Client: My target is an anti-sigma factor antagonist from Actinospica: MTPLEVQVDRDRPQAAVVTVRGEIDLTSAPRLREALIPAVEQGTTVLELSGVDFCDSSGLRVLVEAGHTARDGATSLRLAAVSPAVMQVLELVSAVEFFAMFPDVETALKD

My starting nanobody is: DVQLVESGGGLVQPGGSLRLSCAASESISDDLLDAWYRQGPGEQRELVAVIFNDGLIFYADSVKGRFTISRDNAKNMVYLLMSNLRPEDTAVYYCNRDFEGPWGQGTQVTVSS

A model of the two together, with the target as the first chain:
Amino acid sequence: MTPLEVQVDRDRPQAAVVTVRGEIDLTSAPRLREALIPAVEQGTTVLELSGVDFCDSSGLRVLVEAGHTARDGATSLRLAAVSPAVMQVLELVSAVEFFAMFPDVETALKD
Amino acid sequence: DVQLVESGGGLVQPGGSLRLSCAASESISDDLLDAWYRQGPGEQRELVAVIFNDGLIFYADSVKGRFTISRDNAKNMVYLLMSNLRPEDTAVYYCNRDFEGPWGQGTQVTVSS
Repeated sequence: MTPLEVQVDRDRPQAAVVTVRGEIDLTSAPRLREALIPAVEQGTTVLELSGVDFCDSSGLRVLVEAGHTARDGATSLRLAAVSPAVMQVLELVSAVEFFAMFPDVETALKD
Repeated sequence: DVQLVESGGGLVQPGGSLRLSCAASESISDDLLDAWYRQGPGEQRELVAVIFNDGLIFYADSVKGRFTISRDNAKNMVYLLMSNLRPEDTAVYYCNRDFEGPWGQGTQVTVSS
């Protein structure tokens, strides 16, 4: 059994890059939240999602909170390489337009 | 087992207000969210508002600032307060939990002068 893997990379001074692999569900979503929310509170954050092969409403909850956190704190949350599993959930709730989406991390970092 | 019944729709003039209700037959203990959707004539069903179990709220841009979703857990009720209604808000409104079917019959809202 492979748990959700979350890595935070601060090698670049302009933004944190949070990379997520695995399944985001009720059990694993807190691990994502614990990494993502503090990053967004501190500054521009790129969330790389290509390795997410399952996402439910628990994952949606974390993404919406992170988006609100960025807007409230005048920072930025940028989604990179959003997988089909995550895109499906965002489309179900018509939330795609709530997020800034980019095809990859390098594109997300440019602006 | 869980049944959701929408009510509170009706005919109202532009600029008017309505409060929609969604009655649940059982408590909300394990569900993560409640949502309101609407479907206008010849249109696809679209999300209007979401309230998560912990109170986080999300609104579609088209209704933000005019509609308010709320919940009364003691009564197993979810509400949509609609203010400053416009003709384009005319639709059948549905409530749903955790994006799971089946859909109910909905409640018709008609905004016409």

Where do they meet?

Consultant: On a mostly helical surface. Numbering sequentially along each chain, binder Phe52, Leu56 and Phe58 in CDR2 cover a patch including target Leu60, Arg61, Val64 and Phe98, while binder Asp54 pairs with that arginine. CDR1 reaches target Ser57 and Ser58, and CDR3 reaches target Ser57, Leu60 and Val93. All structures and outcomes here are computed, and real binding may differ.

Client: Take Leu32Arg, Phe52Met, Leu56Ile and Asp98Glu. The original residues contact target Ser57, Ser58, Leu60, Arg61, Val64 and Glu65. True or false: predicted binding changes very little.

Consultant: False; it deteriorates sharply, and no reliable complex emerges. With four contact residues changed together, none can be singled out.

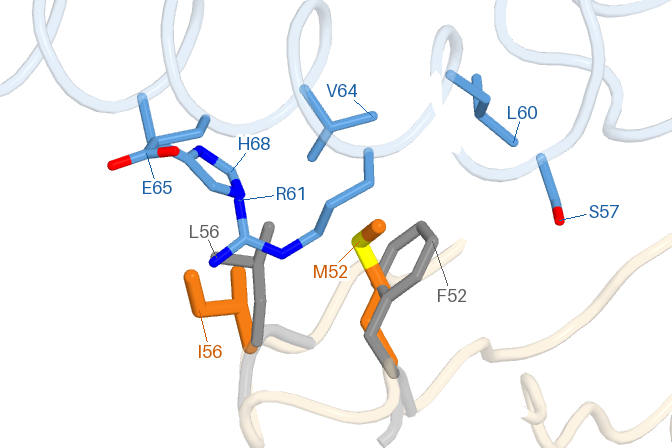
Leu56Ile and Phe52Met overlaid on the earlier pose near target Leu60, Arg61 and Val64, with old side chains gray, new ones orange and target residues blue. Dashes in these pictures mark polar contacts in a single prediction; the description keeps to bonds found in a majority of the models.

Client: Binder Leu33 in CDR1 only grazes target Ser57. Might the Leu33Tyr variant be expected to bind more poorly?

Consultant: Yes, poorer binding is expected, and the binder's placement becomes uncertain. A bulky, hydroxyl-bearing ring may fit badly here.

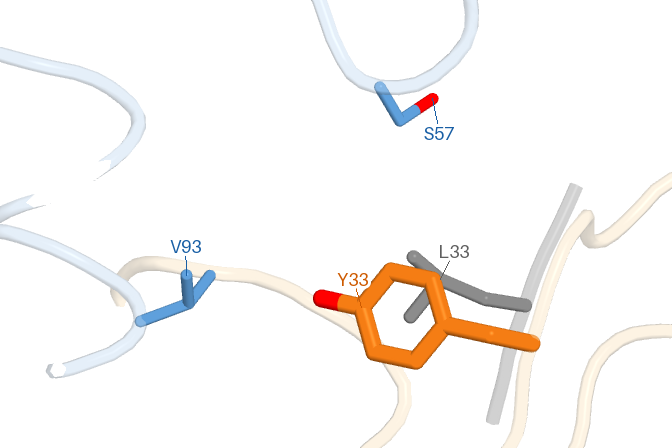
Leu33Tyr beside target Ser57 and Val93.

Client: Binder Leu56 lies against target Arg61, Val64 and Glu65. If we make Leu56Gln, do we lose predicted affinity?

Consultant: Yes, it falls steeply, with no dependable pose. Leucine probably shields the valine and the carbon stems of the charged residues, a job that suits a polar amide poorly.

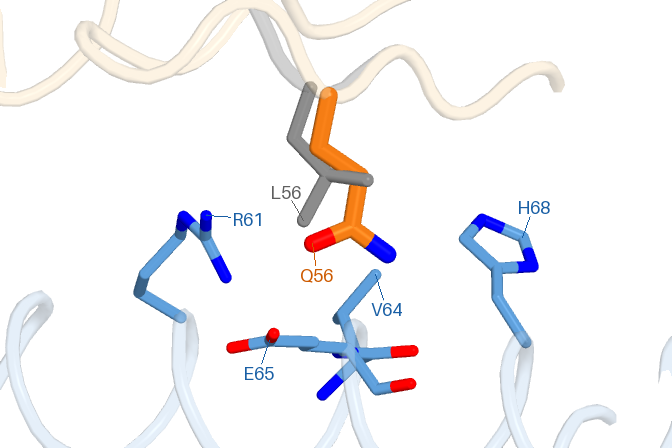
Leu56Gln overlaid on the earlier pose near target Arg61, Val64 and Glu65.

Client: Binder Val50 in CDR2 has no consistent target contact. True or false: Val50Leu changes predicted binding very little.

Consultant: False; it improves, making this the running best. Leu50 has no consistent contact either, but binder Tyr37 gains a hydrogen bond to the target Val93 backbone, and binder Phe52 reaches target Val64. Binder Leu47, Phe58 and Asp98 lose their respective contacts with target Val93, Ala95 and Ser57. The larger side chain may act indirectly, by resettling its neighbours.

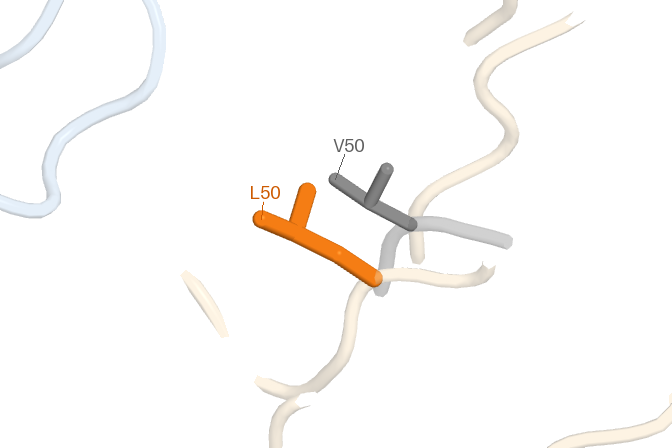
Val50Leu, with no target residue close enough to draw.

Client: Binder Phe58 now rests on target Val64 and Phe98. Might Phe58Asn be expected to weaken binding?

Consultant: Yes, weaker binding is predicted. Asparagine keeps both neighbours and adds a hydrogen bond to target His68, which here apparently fails to repay the lost aromatic surface.

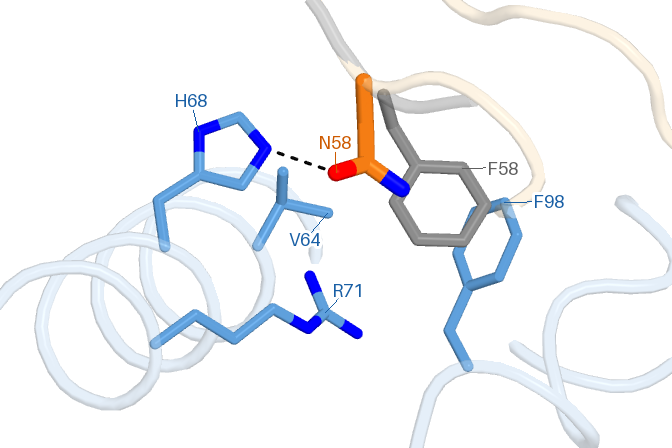
Phe58Asn among target Val64, His68 and Phe98.

Client: Binder Leu32 now lacks a stable contact, and Ile57 in CDR2 hydrogen-bonds through its backbone to target His68. Do Leu32Met and Ile57Thr cost predicted affinity?

Consultant: No, we gain it, and both carry forward. Met32 has no stable contact, and Thr57 keeps the backbone bond, so the contacts don't explain the gain.

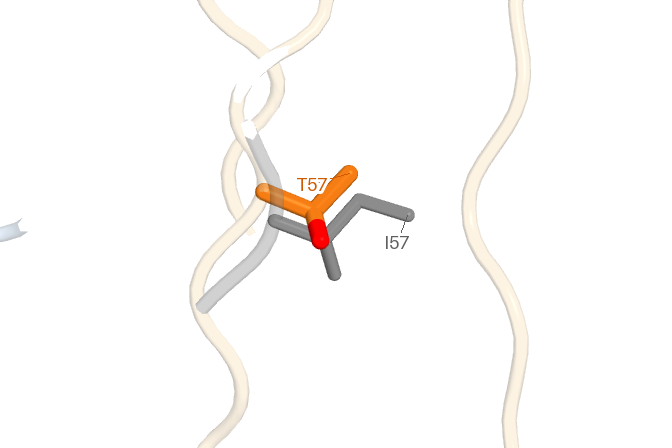
Ile57Thr, with no target residue near enough to show.

Client: Next are Leu33Lys, Phe52Tyr, Phe58Glu and Phe99Ile. The leucine skims the target, while the rings cover target Leu60, Arg61, Val64, Leu92 and Phe98. True or false: modelled binding hardly changes.

Consultant: False; it deteriorates greatly, leaving no trustworthy pose. Two new charges beside a hydrophobic patch could be costly, though no mutation is isolated.

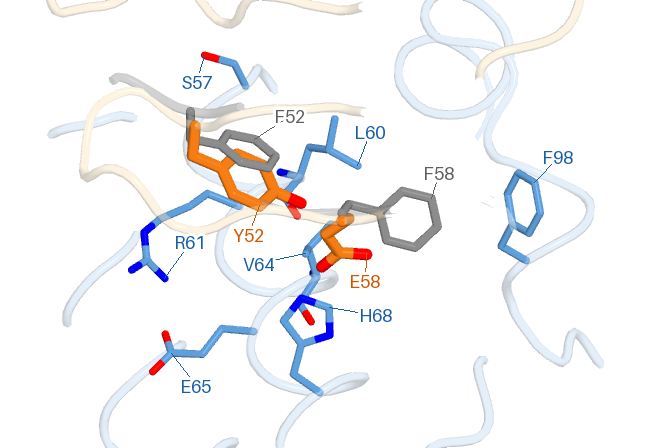
Phe52Tyr and Phe58Glu overlaid on the earlier pose near target Leu60, Arg61, Val64 and Phe98.

Client: Binder Phe52 and Leu56 together cover target Leu60, Arg61, Val64 and Glu65. Might Phe52Arg with Leu56Asp be expected to bind more poorly?

Consultant: Yes, far poorer binding is expected, without a settled complex. Charged groups probably cannot replace that nonpolar packing, and each would sit near a like charge on the target.

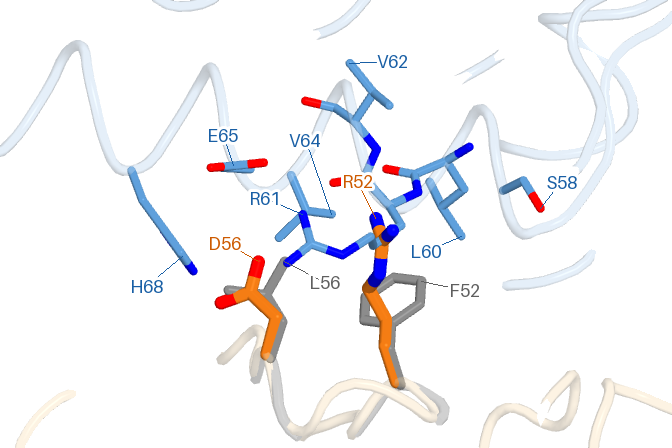
Phe52Arg and Leu56Asp overlaid on the earlier pose near target Arg61, Val64 and Glu65.

Client: Binder Leu56 and Phe58 share target Val64, and the ring also meets target Phe98. If we make Leu56Asp and Phe58Arg, do we lose predicted affinity?

Consultant: Yes, a great deal. The binder docks differently, with its Asp56 against target His68 and its Arg58 against target Phe98, close to target Arg71. Lost hydrophobic cover and repulsion between the arginines may both contribute.

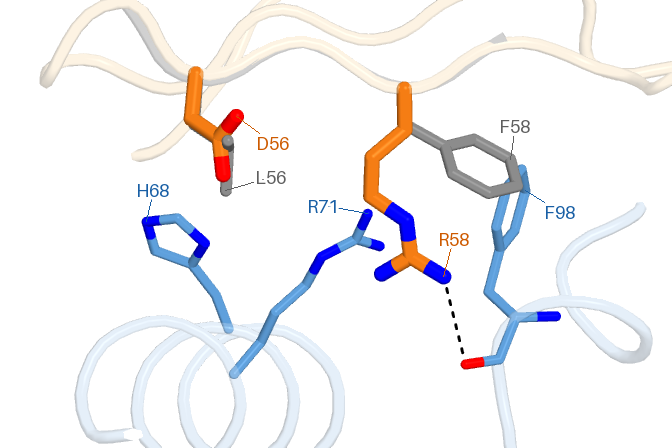
Phe58Arg and Leu56Asp near target His68, Arg71 and Phe98, with the old binder overlaid on the variant's pose.

Client: Binder Asp54 forms a salt bridge with target Arg61. True or false: Asp54Asn changes predicted binding very little.

Consultant: False; it deteriorates severely, and the docking becomes uncertain. Asparagine is nearly the same size but neutral, which suggests that the negative charge itself matters.

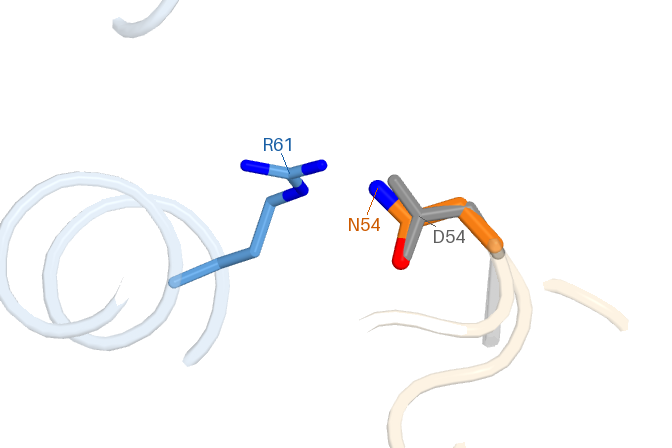
Asp54Asn overlaid on the earlier pose beside target Arg61.

Client: Binder Phe58 touches target Val64 and Phe98, while binder Phe99 in CDR3 touches target Leu92. Might Phe58Asn with Phe99Gly be expected to bind more poorly?

Consultant: No; predicted binding is similar, so the running best stays. Asn58 keeps its neighbours and bonds to target His68, while Gly99 only brushes the target. Binder Met32 and Leu33 gain contacts, and binder Ala60 loses one. Removing the CDR3 ring may let CDR1 approach, offsetting the cost Phe58Asn carries alone in the earlier background.

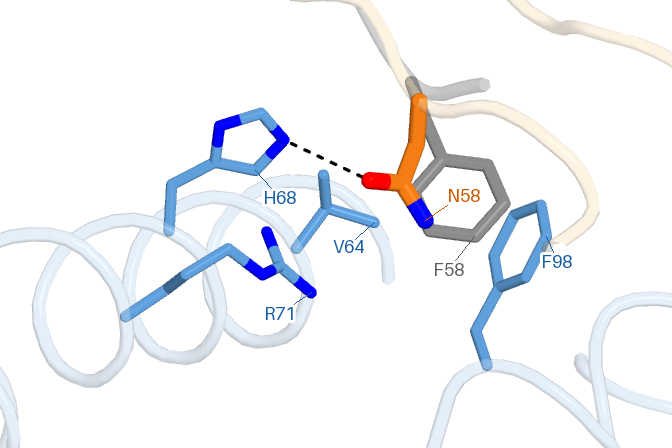
Phe58Asn with target Val64, His68, Arg71 and Phe98.

Client: Binder Asp31 in CDR1 grazes target Leu26 and Ser57, and binder Phe52 covers target Leu60, Arg61 and Val64. Do Asp31Trp and Phe52Gln cost predicted affinity?

Consultant: Yes, it drops heavily, with no credible pose. Losing the central ring is a plausible cause, although the bulky tryptophan could also interfere.

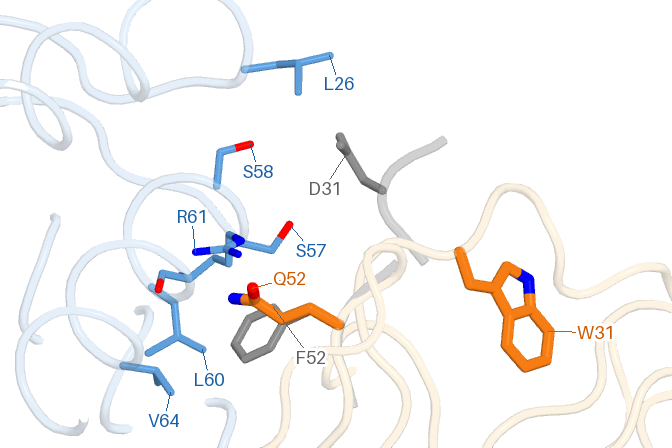
Phe52Gln and Asp31Trp overlaid on the earlier pose near target Leu26, Ser57, Leu60 and Arg61.

Client: Binder Leu50 lightly touches target Leu60, where binder Phe52 also sits. True or false: Leu50Tyr with Phe52Thr leaves modelled binding much the same.

Consultant: False; it is far weaker, and the placement is unresolved. Threonine probably covers too little of the helix, and tyrosine may crowd its neighbours.

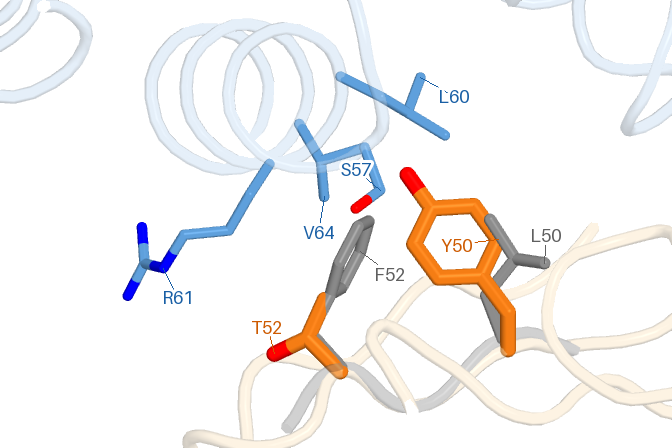
Phe52Thr and Leu50Tyr overlaid on the earlier pose near target Leu60, Arg61 and Val64.

Client: Consider Leu33Ile, Asp34Met, Phe58Asn and Phe99Gly. The leucine skims target Ser57, Leu60 and Val93, the aspartate has no regular partner, and the rings meet target Val64, Phe98 and Leu92. Is poorer binding expected?

Consultant: No; better binding is predicted, and all four join the running best. Asn58 bonds to target His68, and binder Met32 and Ile33 meet target Ser57. Binder Leu50 reaches target Phe98 as binder Ala60 leaves it, and binder Glu100 reaches target Leu92. Since Phe58Asn with Phe99Gly is about neutral, the two CDR1 mutations seem to tip the balance, perhaps by reshaping the loop, as Met34 makes no lasting contact.

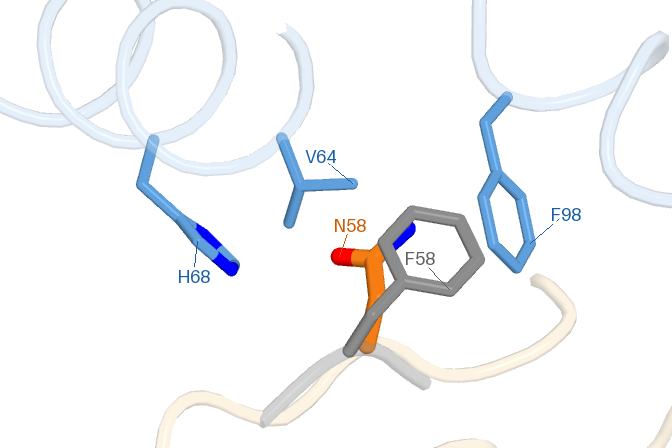
Phe58Asn beside target Val64, His68 and Phe98.

Client: Binder Ile33, Asp54 and Glu100 contact target Ser57, Arg61 and Leu92 respectively, and binder Tyr59 grazes target Phe98. With Ile33Val, Asp54Thr, Tyr59Met and Glu100Ser, do we lose predicted affinity?

Consultant: Yes, it falls sharply, and no clear pose remains. Losing the salt bridge could be enough, judging by Asp54Asn, though the others may contribute.

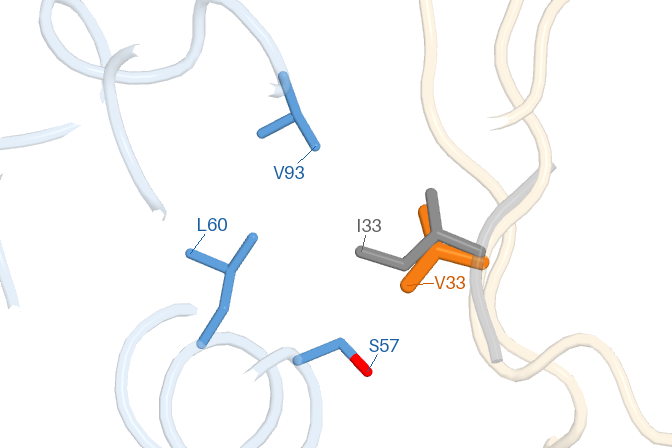
Ile33Val overlaid on the earlier pose near target Ser57, Leu60 and Val93.

Client: True or false: Asp54His alone, replacing the partner of target Arg61, changes predicted binding very little.

Consultant: False; it deteriorates greatly, with no reliable docking. Histidine can form hydrogen bonds but offers no negative charge, again pointing to the salt bridge.

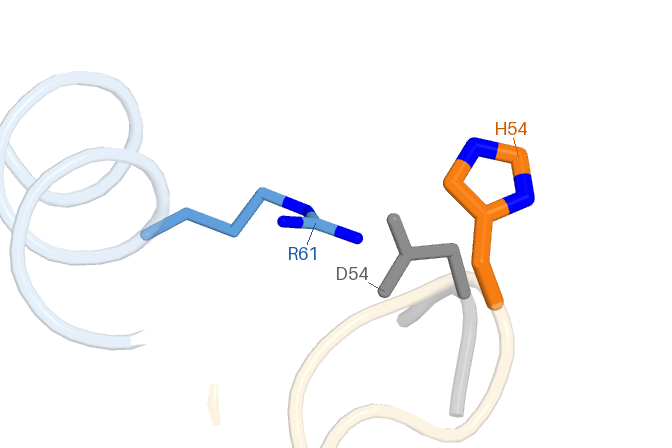
Asp54His overlaid on the earlier pose beside target Arg61.

Client: Now Leu50Thr, Phe52His, Thr57His and Gly99Pro. The first three positions contact target Phe98, Leu60, Arg61, Val64 and His68, and the glycine brushes target Leu92 and Val93. Might we expect poorer binding?

Consultant: Yes, much poorer binding is expected, and the complex is ill-defined. More polar residues at binder positions 50 and 52 may weaken packing, while proline could distort CDR3.

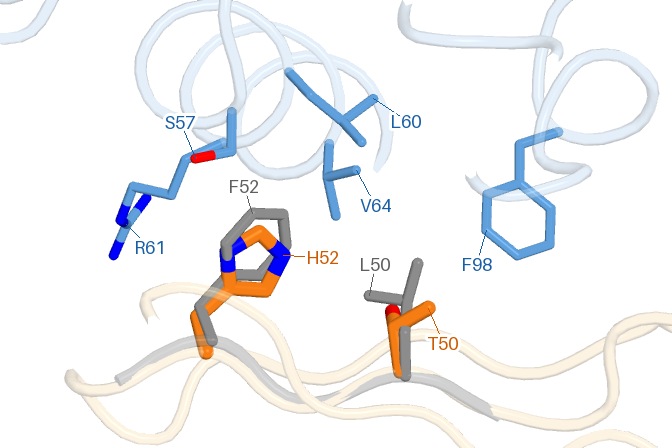
Phe52His and Leu50Thr overlaid on the earlier pose near target Leu60, Arg61, Val64 and Phe98.

Client: Binder Asp98 and Gly99 only just reach target Leu92 and Val93. If we make Asp98Glu and Gly99Leu, do we lose predicted affinity?

Consultant: Yes, it falls. Leu99 nestles against both target residues, but Glu98 has no stable contact and binder Glu100 loses target Leu92. The added bulk may displace the rest of the loop.

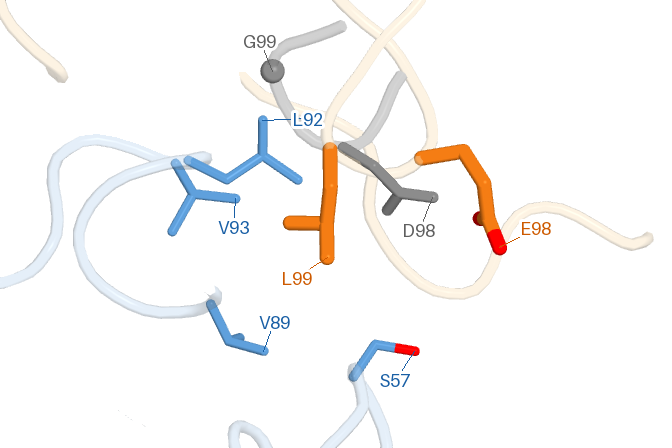
Gly99Leu and Asp98Glu near target Leu92 and Val93.

Client: Binder Asp31 has no steady partner, while binder Ile33, Leu50 and Glu100 meet target Ser57, Phe98 and Leu92 respectively. True or false: Asp31Val, Ile33Phe, Leu50Val and Glu100Arg barely alter predicted binding.

Consultant: False; it is far worse. Phe33 now lies on target Leu60 and Val93, Val50 and Arg100 keep the old partners, and Val31 still has none. The contacts don't explain the loss, though undoing Val50Leu or removing two negative charges might matter.

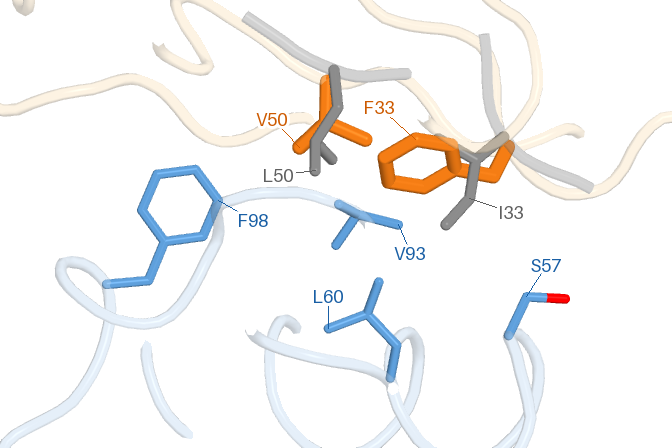
Ile33Phe and Leu50Val near target Ser57, Leu60, Val93 and Phe98.

Client: Which design is best overall?

Consultant: The one carrying Leu32Met, Leu33Ile, Asp34Met, Val50Leu, Ile57Thr, Phe58Asn and Phe99Gly. It is predicted to bind far better than the start, with moderate confidence in its interface: DVQLVESGGGLVQPGGSLRLSCAASESISDDMIMAWYRQGPGEQRELVALIFNDGLTNYADSVKGRFTISRDNAKNMVYLLMSNLRPEDTAVYYCNRDGEGPWGQGTQVTVSS

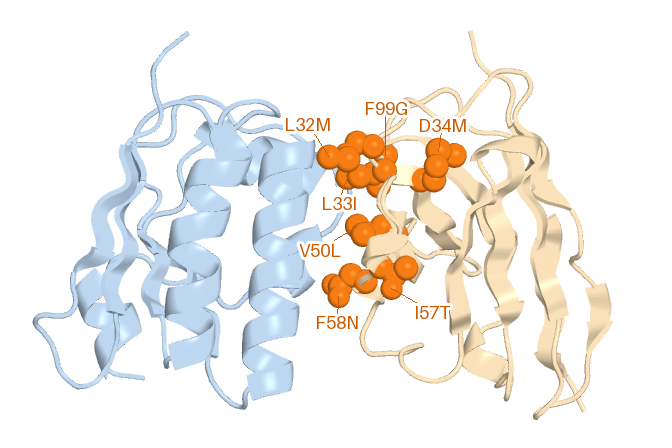
The whole final complex, with the target pale blue, the binder pale orange and side chains that differ from the start as orange spheres.

Client: So what does this target want from a binder?

Consultant: The predictions favor a CDR2 that pairs a negative charge with hydrophobic cover: Asp54 against target Arg61, with Phe52 and Leu56 over target Leu60, Arg61 and Val64. Single mutations support Asp54 and Leu56, whereas the case for Phe52 rests on combined ones. Nearby, they favor binder Leu50 against target Phe98, and hydrogen bonds from binder Thr57's backbone to target His68 and from framework Tyr37 to the target Val93 backbone. Binder Asn58 and Gly99 are favored in combination with Ile33 and Met34.

They disfavor neutralizing binder position 54, making position 56 polar or charged, and combinations that replace Phe52. An extra hydrogen bond or a bulkier contact is no guarantee of better predicted binding, so judge each alongside what its neighbours gain or lose.